# Design review: a nanobody against a CarD family regulator

The target is a CarD family transcriptional regulator from Georgenia, possibly a single domain of it.

Target sequence: MKFVPGQVVIHPHHGPATVAQVTTRTIRDRRVRFLTLNVHDPELSVFVPTERAEEIGVRPVVDIDGARDLFKLLLAPGEEKEKVWSRRIKNSTERLRSGDIRTIAGLIRDLTRWNADKRLSFGEMKLLRDACDPFVSELAIALSTTEDEVAAMVDAAALEGTWPSIPESVLAAAS

Starting nanobody (VHH): EVQLVESGGGLVQAGGSLRLSCVASGINFRRNYFAWYRQPPGNERDWVATIVITKTTYADSVKGRFTVSRDNAKNTLYLQMNSLEPEDTATYYCWDSREQIWGQGTLVTVSS

Co-folded model of the target and the binder:
């Protein structure tokens, strides 16, 4: 995949970022390209070798069809809750660490529903926040709406089985 | 038919200000983010700024001097350029993320 300055990408752990620079260095007679990524929130710079960027999960922002697929996952039946807390937290941590947005959507769904049934532990609430923040930030970009609106859409899908209303700004351009 | 048209370029003295406009037609704004780029004479295009609905980001060379904004009612993207330096001399282009298209460009010349 090609990275261009000004392009918005998703870092699997930092969320949305803008490619600020693509620079080339010669290291041991090899030309190696580096990305400077300006993370949107918090504001910081991350430096990644371009050839490792895809390996670690740097990717474009999901498109509207990808966003719809993620909402399908949020609506879907959840995984059965592991009864042993230590195994549950370990499994949830591994899902977050995967960096895979589809896996993370399922995690958000499950934690959100579990929390509604019985209050989550502190560790599980932290995992839910860590999963939600970048997920919501990406979808806000993909749907051209606010993070608050996306957070409400995610809760409605997970808890009420409600398919989200696409923001009027997205629909108005189509009509 | 999708089109971007930049305007507002011209000759300005160092330290001066200009406001560039980019008017979009036939573009679906709701799923787009936009960027400004510039091409100094004899050089490649350089990124200047990107605007998404939730965030603006700037190249280090323009941060604090340039401000990007948009007016969705007018389908217009703006670049406010303050404290201009001769190194800012370039043809400025707007860019649309969804259609991946460029405008024709508008020339900014900053004199000493």
């Amino acid at each position: 995949m090609k990275f261009v300055p000004g392009q918005v990408v998703i870092h699997p752990h930092h969320g949305p970022a803008t490619v600020a620079q693509v620079t080339t260095r010669t290291i041991r007679d090899r030309r190696v390209r580096f990305l400077t990524l300006n993370v949107h929130d918090p504001e910081l710079s991350v430096f990644v070798p371009t050839e490792r960027a895809e390996e670690i999960g740097v990717r474009p922002v999901v498109d509207i069809d990808g966003a719809r697929d993620l909402f399908k996952l949020l609506l879907a039946p959840g995984e059965e809750k592991e009864k042993v807390w230590s195994r549950r937290i370990k499994n949830s941590t591994e899902r977050l660490r995967s960096g895979d947005i589809r896996t993370i959507a399922g995690l958000i769904r499950d934690l959100t529903r579990w929390n509604a049934d019985k209050r989550l532990s502190f560790g599980e609430m932290k995992l839910l926040r860590d999963a939600c923040d970048p997920f919501v930030s990406e979808l806000a970009i993909a749907l051209s709406t606010t993070e608050d609106e996306v957070a409400a859409m995610v809760d409605a899908a997970a808890l009420e089985g409600t398919w989200p209303s696409i923001p009027e700004s997205v629909l108005a351009a189509a009509s | 038919e999708v089109q971007l048209v930049e305007s507002g370029g011209g000759l300005v003295q160092a330290g001066g200000s200009l406001r560039l406009s980019c008017v979009a037609s036939g573009i679906n704004f709701r799923r787009n983010y936009f960027a400004w780029y510039r091409q100094p004479p004899g050089n490649e295009r350089d990124w200047v700024a990107t605007i998404v609905i939730t965030k603006t980001t700037y190249a280090d060379s323009v941060k604090g001097r340039f401000t990007v904004s948009r007016d969705n009612a007018k389908n217009t993207l703006y670049l406010q350029m303050n404290s201009l330096e001769p190194e800012d001399t370039a043809t400025y282009y707007c860019w649309d993320s969804r259609e991946q298209i460029w405008g024709q460009g508008t020339l900014v010349t900053v004199s000493s």

No experiments inform this review: structures and binding effects alike are computed. Numbering runs sequentially along each chain and follows no antibody scheme.

The starting design lies across the target's N-terminal strands. Binder Y33, Y37 and T50 hydrogen-bond to the backbone of target V8, P5 and G6 respectively, while binder W47 covers P5, G6, T18 and A20. In CDR2, V52 and I53 rest against the target's I141–T145 stretch, K55 meets H40, and T57 meets T18. In CDR1, R30 and R31 touch the target's C-terminal end.

Each mutant is built on and compared with the best design so far, called the reference. Changes are always in the binder.

## CDR3 and the N-terminal strands

The first mutant, S97Q/R98K, changes two CDR3 residues that have no steady target contact. It is predicted to be a far stronger hit and becomes the reference. Q97 packs against target Q7 and V8 and hydrogen-bonds to the V8 backbone, while K98 stays uninvolved. Binder Y33 gives up its own bond to V8 but gains packing on I141, and binder N28 and R31 gain bonds to the C-terminal backbone. Glutamine's reach is the likely benefit, although the two changes are not tested separately.

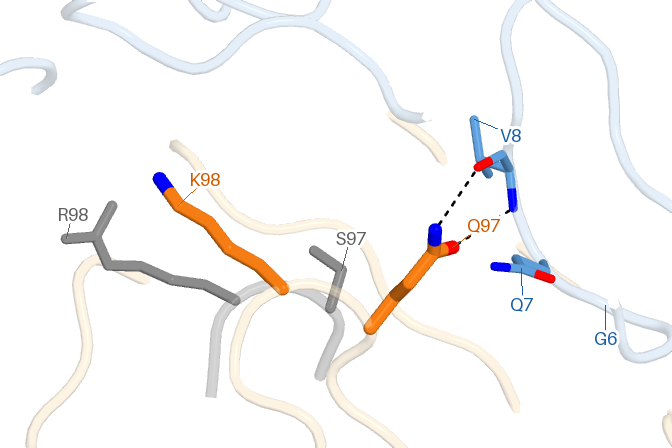
S97Q/R98K beside target G6, Q7 and V8, with old side chains gray, new ones orange and target residues blue. Throughout, dashed lines are the polar contacts of just the one model drawn; the description keeps to bonds found in a majority of the models.

Q100D alters another CDR3 residue with no lasting hold on the target. It makes for a worse predicted binder, so Q100 stays. The aspartate finds no partner either, and the contacts leave the decline unexplained.

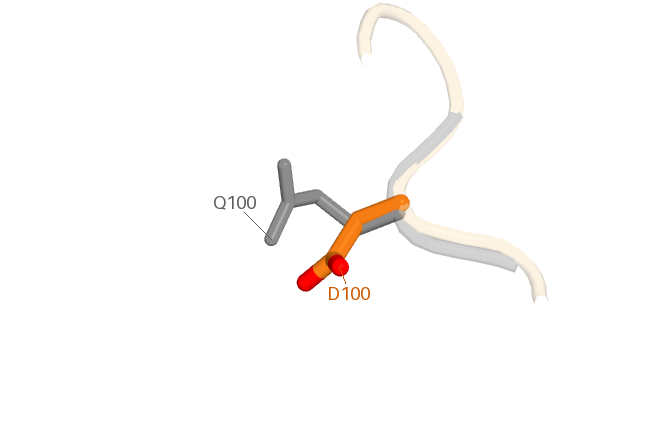
Q100D, with no target residue near enough to draw.

Y33V/W95L shrinks two aromatics: Y33 in CDR1, which lies on target V8 and I141, and W95 in CDR3, which grazes Q7. With both changes in the binder, predicted affinity falls sharply. V33 scarcely reaches the tyrosine's partners, and L95 has no steady contact. Binder Q97 loses its packing on V8 and N28 its bond to A172, though the R31 backbone gains a bond to target S144. Lost hydrophobic coverage is a plausible cause, but neither change can be blamed alone.

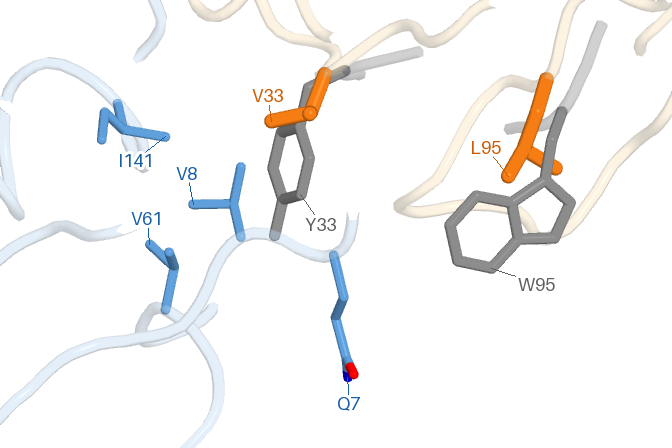
Y33V/W95L with target Q7, V8, V61 and I141.

T50S removes a methyl group from a CDR2 residue that bonds to the target's G6 backbone and packs against T18. The predicted outcome is a large decline. Serine keeps the hydrogen bond but loses the packing, which suggests that the methyl fills useful space and may steady the hydroxyl.

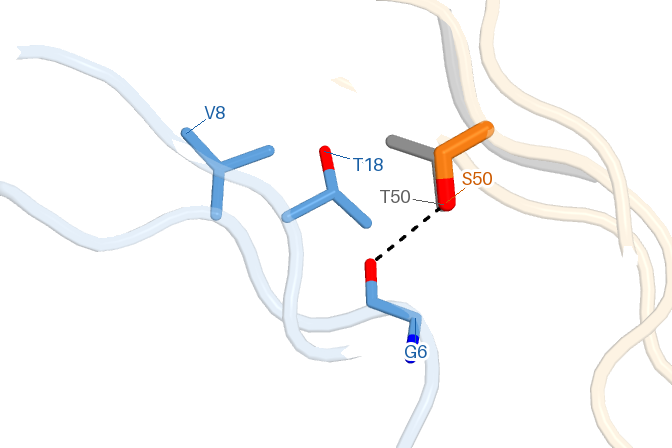
T50S with target G6, V8 and T18.

N28S/Q97N shortens two polar side chains. N28, in CDR1, bonds to the backbone of target S169, V170 and A172, and Q97 holds Q7 and V8. With these changes, the complex is predicted to form far less readily. The mutant has no reliable pose. Both side chains may now fall short of their partners, but their effects cannot be separated.

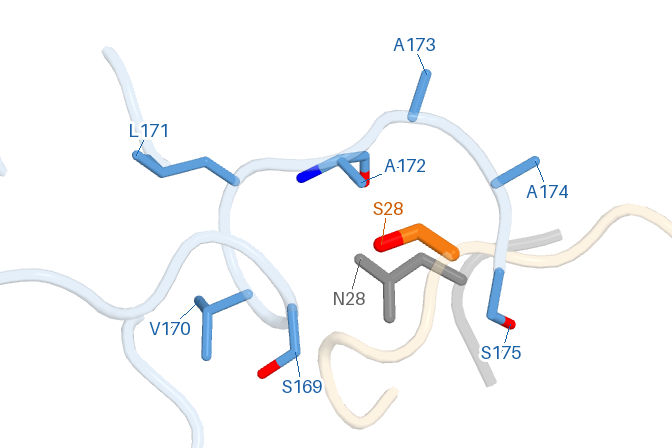
N28S near target S169–S175, with the mutant laid onto the earlier design's pose.

Q97T changes that same glutamine alone, at its contact with target Q7 and V8. The prediction is that it greatly weakens binding. Again the pose is uncertain. Since serine made no steady contact here and the asparagine mutant also fared poorly, the site probably needs glutamine's length as well as its polarity.

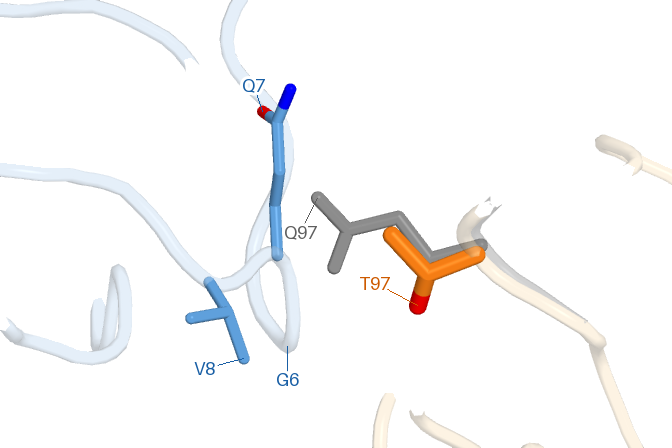
Q97T near target G6, Q7 and V8, with the mutant laid onto the earlier design's pose.

A35Y puts a large ring at the end of CDR1, where alanine just brushes target G6. This mutant is predicted to be a far weaker hit. It yields no dependable placement, plausibly because tyrosine crowds a spot where the two proteins already sit close.

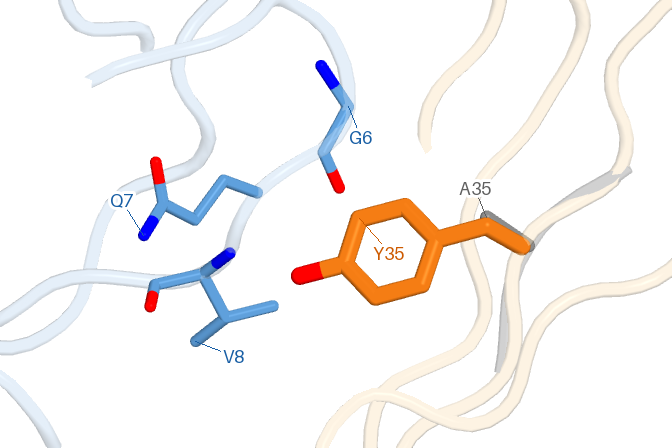
A35Y near target G6, Q7 and V8, with the mutant laid onto the earlier design's pose.

## The surface around I141

V52I adds one carbon to a CDR2 side chain packed against target V8 and I141. It makes for a much worse predicted binder. There is no trustworthy pose to inspect, but the space may be too tight for even this modest enlargement.

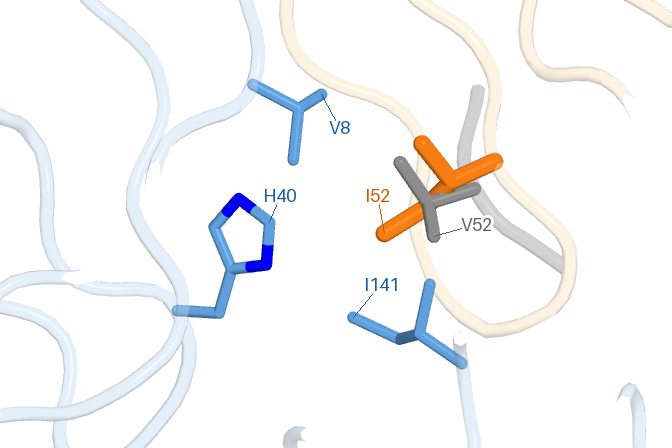
V52I with target V8, H40 and I141.

R31T replaces a CDR1 arginine that lies against target I64 and V170 and bonds to the backbone of V170 and A172. With threonine in place, predicted affinity falls. T31 touches only target S144. Binder V52 picks up H40, but N28 loses its bond to A172 and T57 its bond to T18. Arginine's length and hydrogen-bond donors probably suit the C-terminal backbone, which threonine does not reach.

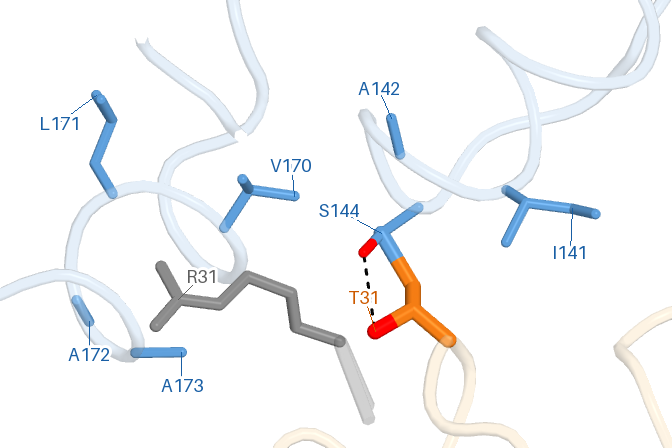
R31T with target I141, A142, S144 and V170–A173.

T54D introduces a negative charge at a CDR2 position with no steady target contact. The predicted outcome is an improvement, and this mutant becomes the reference. D54 makes no steady contact either, so the contacts do not explain the gain. An effect on loop shape or overall charge is possible.

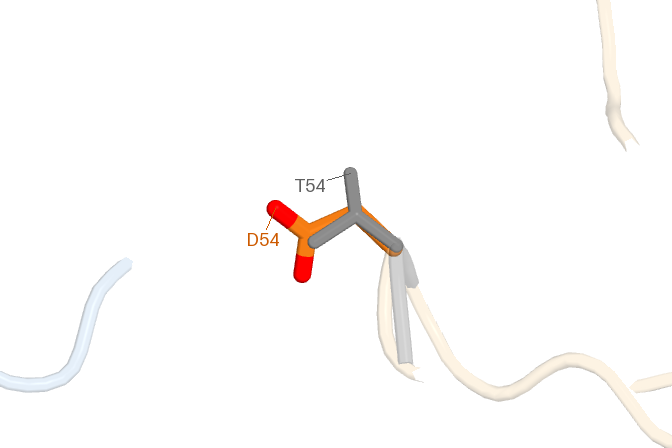
T54D, with no target residue close enough to appear.

V52G strips away the side chain that rests on target V8 and I141. The complex is predicted to form far less readily, and the binder has no convincing placement. Glycine could leave a cavity and loosen CDR2. Together with V52I, this points to a narrow size preference.

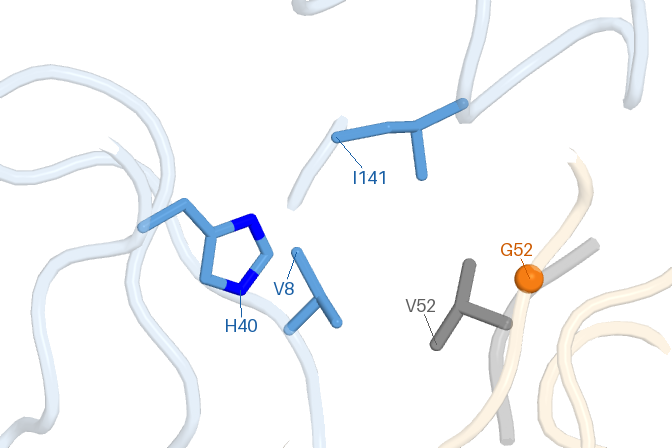
V52G with target V8, H40 and I141.

I53L moves the branch point of a CDR2 side chain that touches target I141 and S144. It is expected to strengthen binding and is carried forward as the reference. Leucine keeps both partners and adds A140, although binder R31 no longer packs on I64. Branching farther from the backbone seems to fit the end of this helix better.

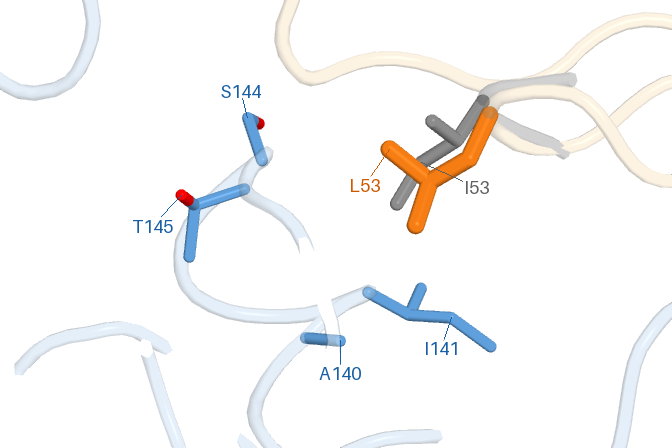
I53L with target A140, I141, S144 and T145.

## CDR1 and the C-terminal tail

N28M replaces the amide that bonds to the backbone of target S169, V170 and A172 and packs against A174. The mutant is predicted to be a weaker hit. Methionine only skims S169, and binder I27 and F29 lose backbone bonds to S175, though R31 gains packing on A173. The asparagine probably holds the tail in place for its neighbors, a job that a nonpolar side chain does poorly.

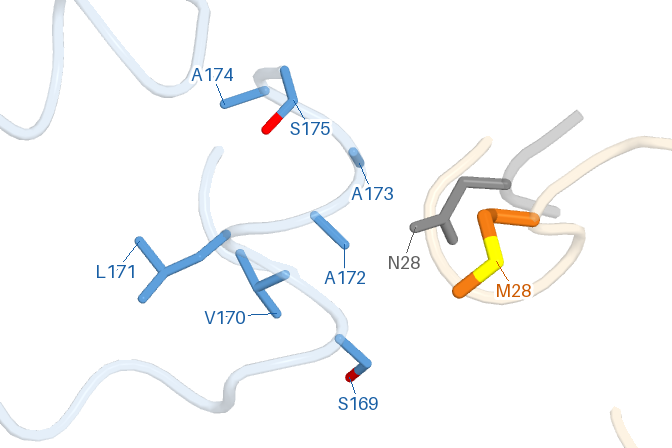
N28M with target S169–S175.

I27Q changes a residue that bonds to target S175 through its backbone. It makes for a worse predicted binder. Q27 has no steady contact, binder N28 loses its bonds to S169 and A172, and F29 lets go of S175. Isoleucine may help by shaping the loop so that its backbone meets the tail.

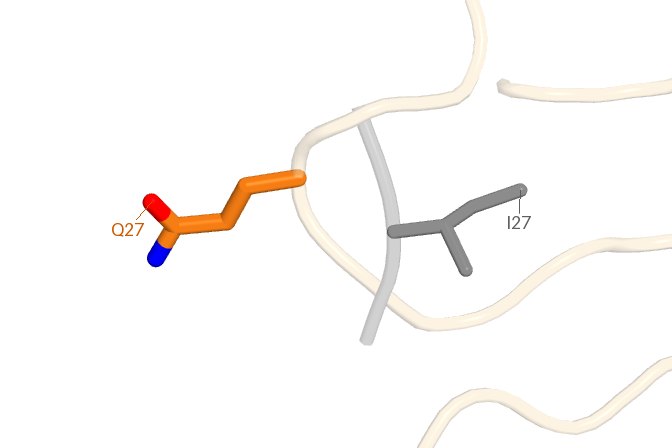
I27Q, with the old binder laid onto the new pose and no target residue close enough to draw.

G26I adds a branched side chain where glycine lightly touches target A174. Predicted affinity falls. I26 makes no lasting contact, binder I27 and F29 lose bonds to S175, and N28 loses its bond to A172 while gaining packing on A173. Glycine likely permits a loop conformation that isoleucine resists.

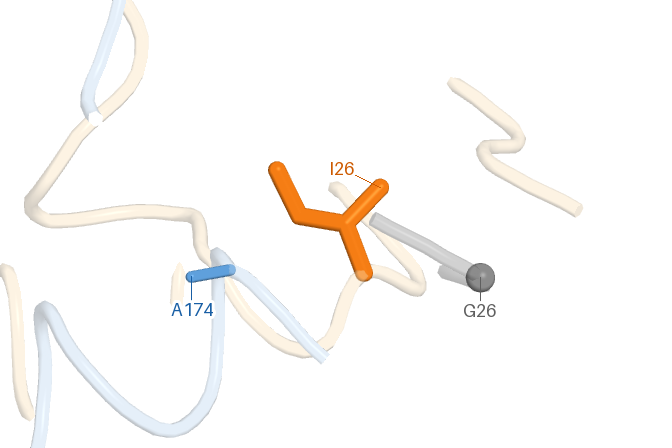
G26I beside target A174.

## The edge near T18 and H40

T57R lengthens a CDR2 residue that both packs against and hydrogen-bonds to target T18. The predicted outcome is a large decline. Arginine still touches T18, packs on H40, bonds to the V39 and H40 backbone and forms a salt bridge with E43, but the bond to T18 is gone. The added contacts evidently do not compensate, perhaps because a flexible side chain is costly to immobilize and binder K55 already occupies this area.

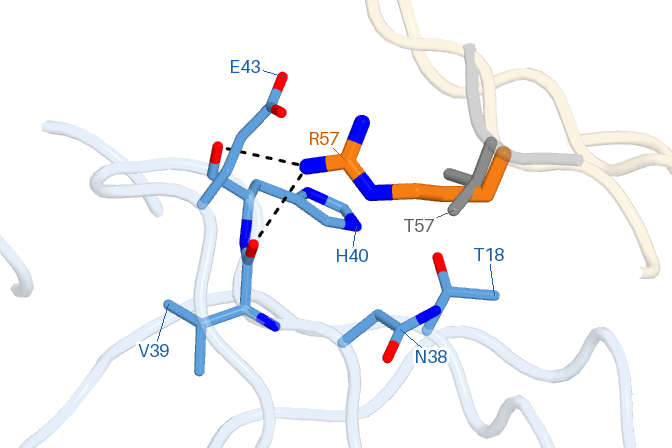
T57R with target T18, N38, V39, H40 and E43.

## What this target wants

The best design carries I53L/T54D/S97Q/R98K. It is predicted to bind far better than the start, with a confidently modelled interface.

Final sequence: EVQLVESGGGLVQAGGSLRLSCVASGINFRRNYFAWYRQPPGNERDWVATIVLDKTTYADSVKGRFTVSRDNAKNTLYLQMNSLEPEDTATYYCWDQKEQIWGQGTLVTVSS

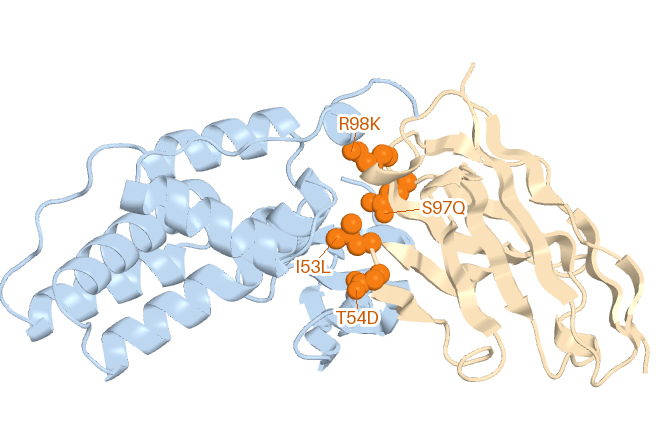
The final complex, with the target pale blue, the binder pale orange and side chains that differ from the start as orange spheres.

On the N-terminal strands, the predictions favor backbone hydrogen bonds backed by close packing. That means binder Q97 reaching V8, threonines at 50 and 57 against T18, and a small residue at 35. Binder Y37 and W47 also cover this surface, and K55 pairs with target H40 and E43, though these three positions remain untested.

Around target V8 and I141, the predictions favor a precise hydrophobic fit: valine at 52, leucine at 53, and the aromatics Y33 and W95, which were tested only together. At the tail, they favor hydrogen-bond donors at N28 and R31, with G26 and I27 apparently shaping the loop. D54 and Q100 are preferred for reasons the contacts do not reveal.

The changes predicted to cost most are shortening Q97, trimming T50, resizing V52, shrinking both aromatics, and adding bulk at 35 or 57, even where that bulk brings new contacts.